Client: What is the target, and where does the binder sit?

Consultant: The target is an arthropod RCC1-like G exchanging factor-like protein, possibly a single domain of it. The binder, a nanobody, lies across loops bearing charged, polar and aromatic side chains. All structures and binding effects here are predicted by computation, not measured.

Client: Here is the target sequence: MSVVVCGQDHTLFLTASGKVYSCGWSADGQTGLGHYNNQFEPSLVKGDIEGEKIVQLSCAADCVLAVSDKGDVFGWGNSEYSQLNSATDLQQINIPKKLNLGLGKITQVAAGGTMCVVVNEKGSVYVWGYGILGQGPNVSSSKIPVLLPEPLFGLNEFNPDAKVVQLACGLSHFAAVTNKFHLYMWGRNRDDCLGLGKNHGDQFFPFKIAVPAEVLKVSCGVDHTAVLCRAFA

And the starting nanobody, numbered sequentially rather than by an antibody scheme: QVQLVESGGGLVQAGGSLRLSCGASGTDISNQYAGWYRQASGKQRELVASILHENSTEYADSVKGRFTISRDNAKNTVYLQMNSLKPEDTAVYYCKANIVIDYIKYTYWGQGTQVTVSS

What do D102Y and Y103S do together in CDR3?

Consultant: Predicted binding is far weaker than for the template, meaning the best design so far, which stays as it is. Binder Asp102 forms a salt bridge with target Arg188, and binder Tyr103 rests on target Tyr130, Gly131 and Ile132. The variant cannot be placed reliably; losing the charge, the ring or both could be responsible.

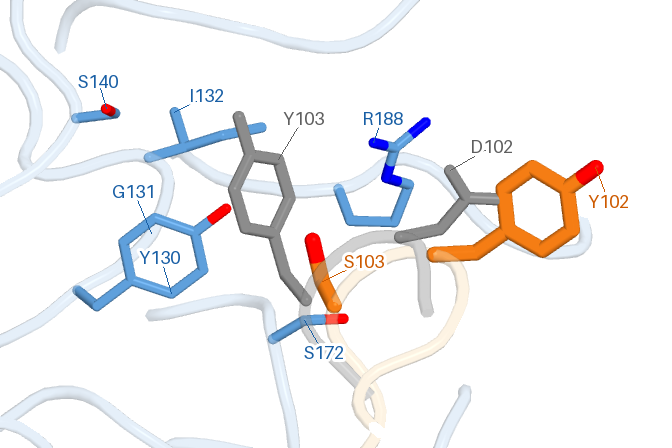
D102Y and Y103S overlaid on the template pose near target Tyr130 and Arg188, with old side chains gray, new ones orange and target residues blue. Dashes in these pictures mark polar contacts in a single prediction; some don't hold up in repeat predictions, and the text doesn't count them.

Client: What about S56K in CDR2?

Consultant: Predicted binding is unchanged, so Ser56 stays. Its backbone hydrogen bond to target Gln91 gives way to one between lysine and the backbone of target Asp89, plausibly an even trade.

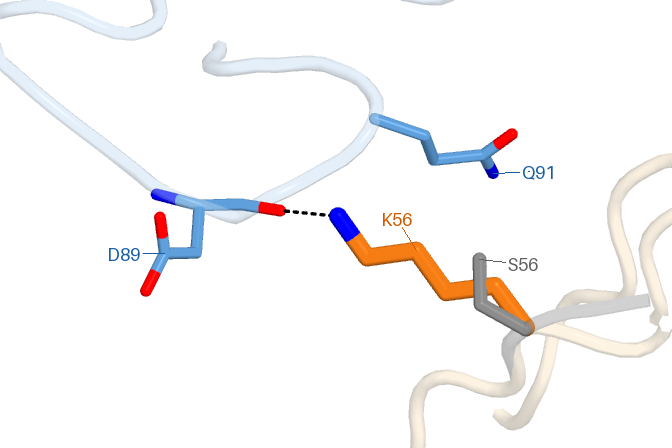
S56K beside target Asp89 and Gln91.

Client: And E58H in CDR2 with N98A in CDR3?

Consultant: The predicted effect is neutral, and neither is kept. Histidine still touches target Gln91 but lacks glutamate's hydrogen bond there and its contact with target Leu90. Alanine gives up hydrogen bonds to target Asp28 and Glu80, while binder Lys96 gains a salt bridge to Glu80. Gains and losses may cancel.

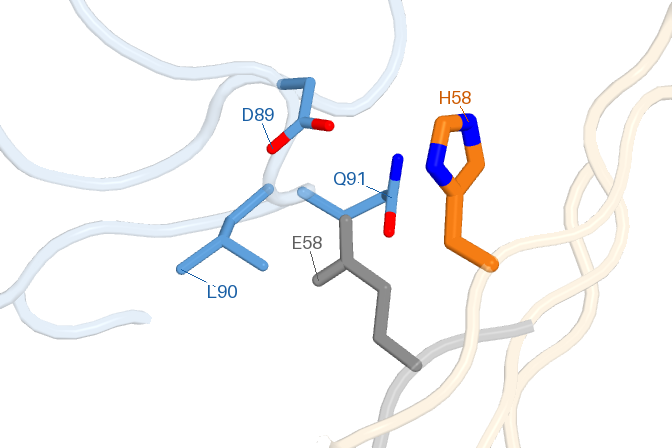
E58H with target Asp89, Leu90 and Gln91.

Client: How does E58Y fare alone?

Consultant: Expected affinity is about the same, so the template stands. Tyrosine lies against target Leu90 and Gln91 as glutamate does, without the hydrogen bond to the Gln91 backbone, which suggests that bond is dispensable.

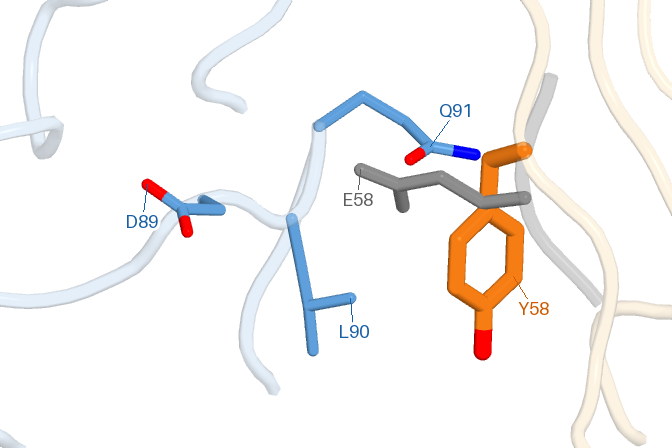
E58Y next to target Leu90 and Gln91.

Client: What about I51R with L52V, also in CDR2?

Consultant: The pair is computed to be unfavorable and is dropped. Binder Ile51 only grazes target Gln91, and arginine finds no lasting partner. Valine, shorter than leucine, still reaches target Gln91 but not Glu80. Either substitution could be at fault.

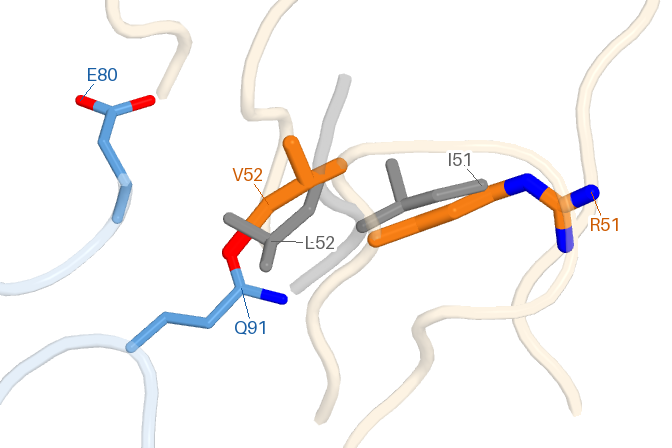
I51R and L52V with target Glu80 and Gln91.

Client: And L52V with Y103D?

Consultant: The predicted effect is strongly negative, so neither is adopted. No dependable binding arrangement emerges. Aspartate probably cannot cover the target surface around Tyr130 and Ile132 as a ring does, though valine may contribute.

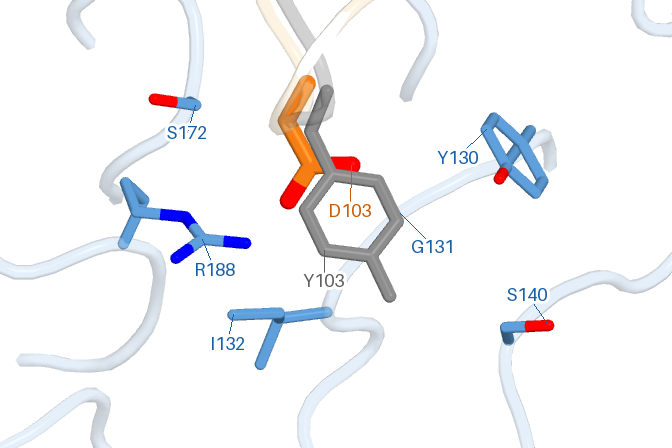
Y103D overlaid on the template pose near target Tyr130, Gly131 and Ile132.

Client: What does Y103K do by itself?

Consultant: It is expected to reduce affinity sharply and is rejected. Again the variant has no trustworthy placement, and here position 103 alone is responsible. A flexible, charged chain seems a poor replacement for a flat ring on this patch, particularly near positive target Arg188.

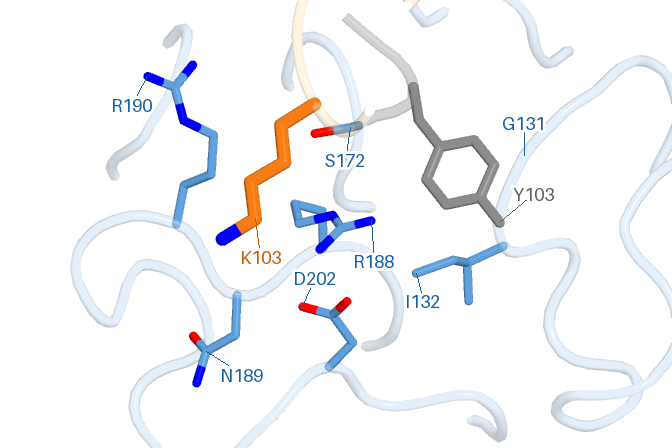
Y103K overlaid on the template pose near target Ile132, Arg188 and Asp202.

Client: How about L52N with Y103W?

Consultant: Predicted binding is stronger, and this variant becomes the template. Tryptophan keeps tyrosine's contacts and extends to target Ser140 and Arg188. Asparagine retains target Gln91 but loses Glu80, and binder Glu54 gains a salt bridge to target Lys143. The broader ring is a plausible explanation, but the substitutions' effects cannot be separated.

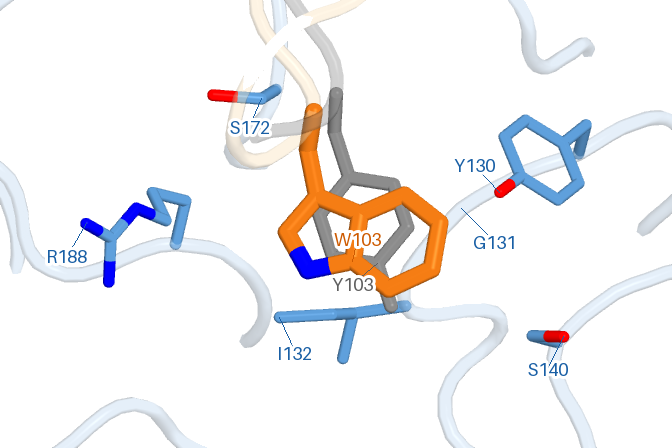
Y103W among target Tyr130, Ile132, Ser140 and Arg188.

Client: What happens with I51G?

Consultant: Predicted binding is reduced, so Ile51 remains. Both residues merely brush target Gln91, so the contacts do not explain it. Isoleucine may support the nanobody's own fold, which glycine would loosen.

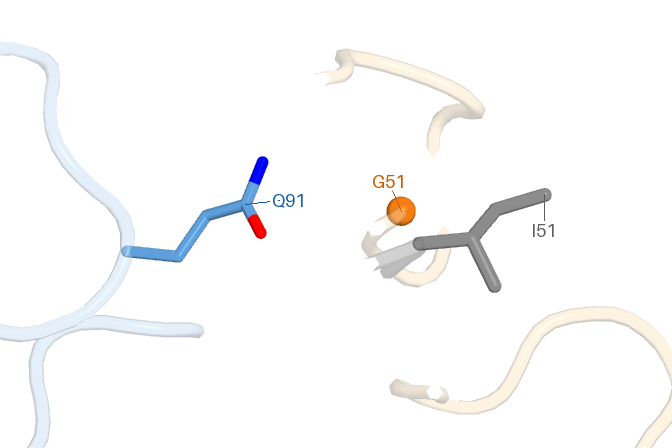
I51G near target Gln91.

Client: And N52Y with V100G in CDR3?

Consultant: This variant is computed to be unfavorable and is set aside. Tyrosine adds packing and a hydrogen bond with target Glu80, but glycine nearly loses valine's contact with target Tyr81. Binder His53 also leaves Tyr81, and the bridge to target Lys143 disappears. Those losses may outweigh the gain.

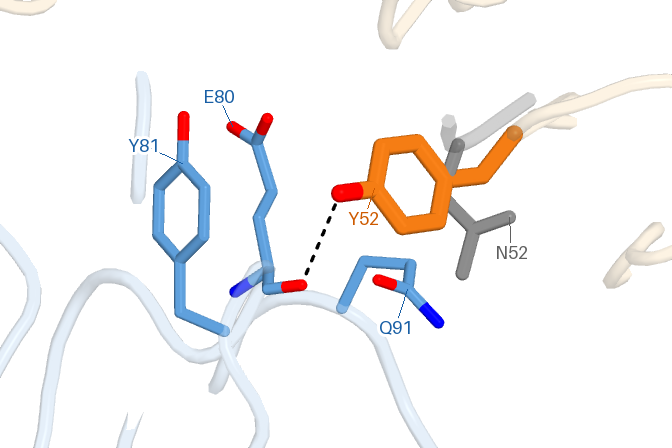
N52Y with target Glu80, Tyr81 and Gln91.

Client: What about Y33R in CDR1?

Consultant: Predicted binding is essentially unchanged, and Tyr33 stays. Arginine keeps contact with target Glu80, Gln91 and Gln92 and adds a salt bridge to Asp28. However, binder Asn98 and Lys105 lose hydrogen bonds to target Glu80 and Asn78, respectively, so the polar network seems merely rearranged.

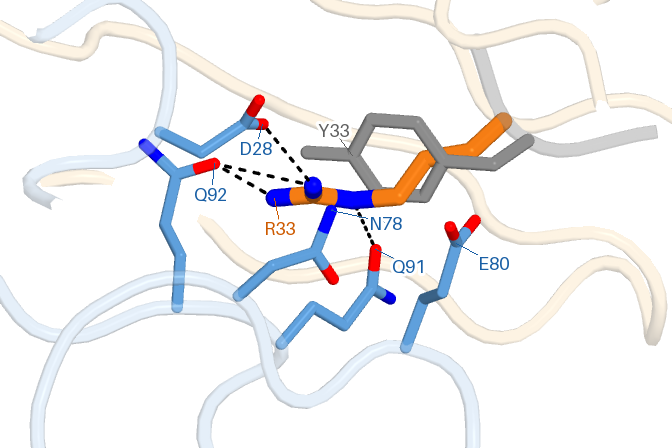
Y33R among target Asp28, Glu80, Gln91 and Gln92.

Client: And Y106D in CDR3?

Consultant: The predicted effect is negative, so the template is retained. Tyrosine only skims target Arg190, and aspartate only skims target Gln8. The cost may be indirect, through loop shape, since binder Asp102 loses its backbone hydrogen bond to target Arg188.

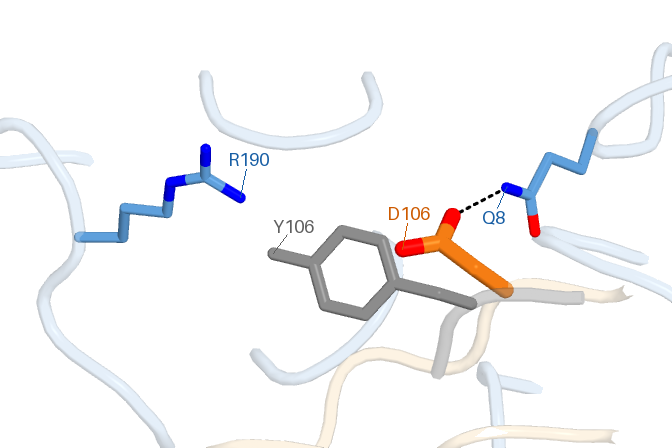
Y106D with target Gln8 and Arg190.

Client: What do E54Y in CDR2 and W103S do together?

Consultant: They are expected to reduce affinity greatly, and both are discarded. Serine touches target Ser172 in place of the broad surface tryptophan covers. Tyrosine exchanges the salt bridge with target Lys143 for a hydrogen bond to target Ser141. Both may matter, though the result matches the other variants lacking a ring at 103.

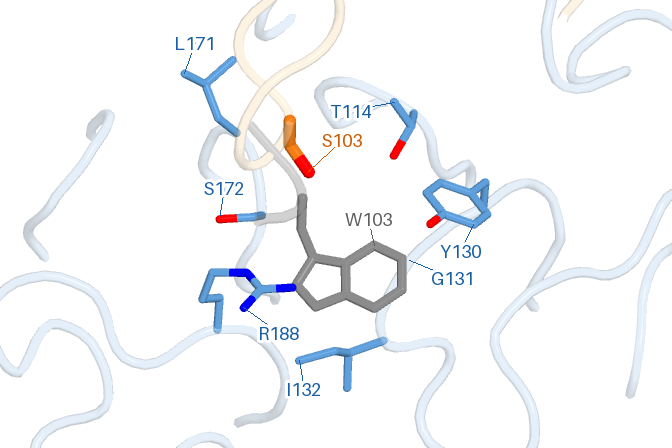
W103S among target Tyr130, Ile132, Ser172 and Arg188.

Client: What about N98A alone?

Consultant: Predicted binding is improved, making this the template. Binder Asn98 hydrogen-bonds to target Glu80, whereas alanine hardly reaches it. Binder Lys96 now forms a salt bridge with Glu80, while binder Val100 and Lys105 settle against target Tyr130 and Thr114, respectively. The smaller side chain may give its neighbors room. The earlier neutral result with E58H suggests that the benefit can be offset or depends on the background.

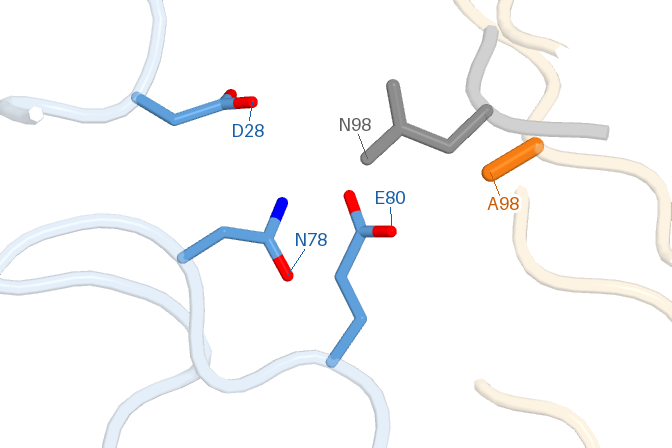
N98A beside target Asp28, Asn78 and Glu80.

Client: And Y33K with D102R?

Consultant: Predicted binding is much weaker, so neither is carried forward. Lysine gains a salt bridge to target Asp28, but binder Lys96 loses its bridge to target Glu80. Arginine forfeits Asp102's salt bridge and backbone hydrogen bond to target Arg188 and scarcely meets target Arg190. Charge repulsion is plausible, although neither substitution is isolated.

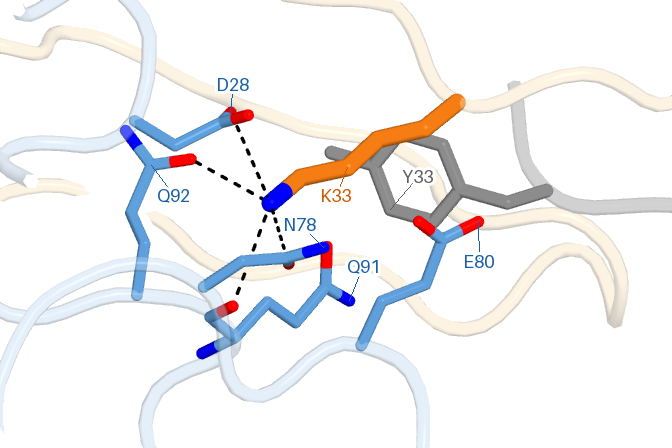
Y33K among target Asp28, Asn78, Glu80 and Gln92.

Client: Which design is best overall?

Consultant: The one carrying L52N, N98A and Y103W. Its predicted binding is far stronger than the starting nanobody's, with moderate confidence in the modelled interface.

Its sequence is: QVQLVESGGGLVQAGGSLRLSCGASGTDISNQYAGWYRQASGKQRELVASINHENSTEYADSVKGRFTISRDNAKNTVYLQMNSLKPEDTAVYYCKAAIVIDWIKYTYWGQGTQVTVSS

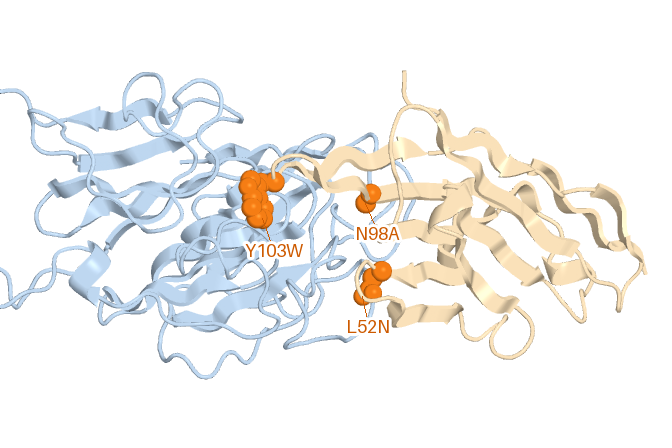
The final complex, with the target pale blue, the binder pale orange and the side chains changed by L52N, N98A and Y103W as orange spheres.

Client: So what does this target want from a binder?

Consultant: The predictions favor a large aromatic residue at binder position 103, covering target Tyr130, Gly131 and Ile132. They also favor matched charges: binder Asp102 against target Arg188, binder Glu54 against target Lys143, and binder Lys96 and Lys105 at the acidic patch of target Asp28, Asp62 and Glu80. Alanine suits binder position 98, and hydrophobic Val100 fits against target Tyr81 and Tyr130.

Binder positions 33, 56 and 58 tolerate some change, but extra positive charge there brings no predicted gain. The predictions argue against small or charged residues at 103 and, less certainly, against arginine at 102 or glycine at 100. They also favor keeping binder Ile51 and Tyr106, even though both hardly contact the target.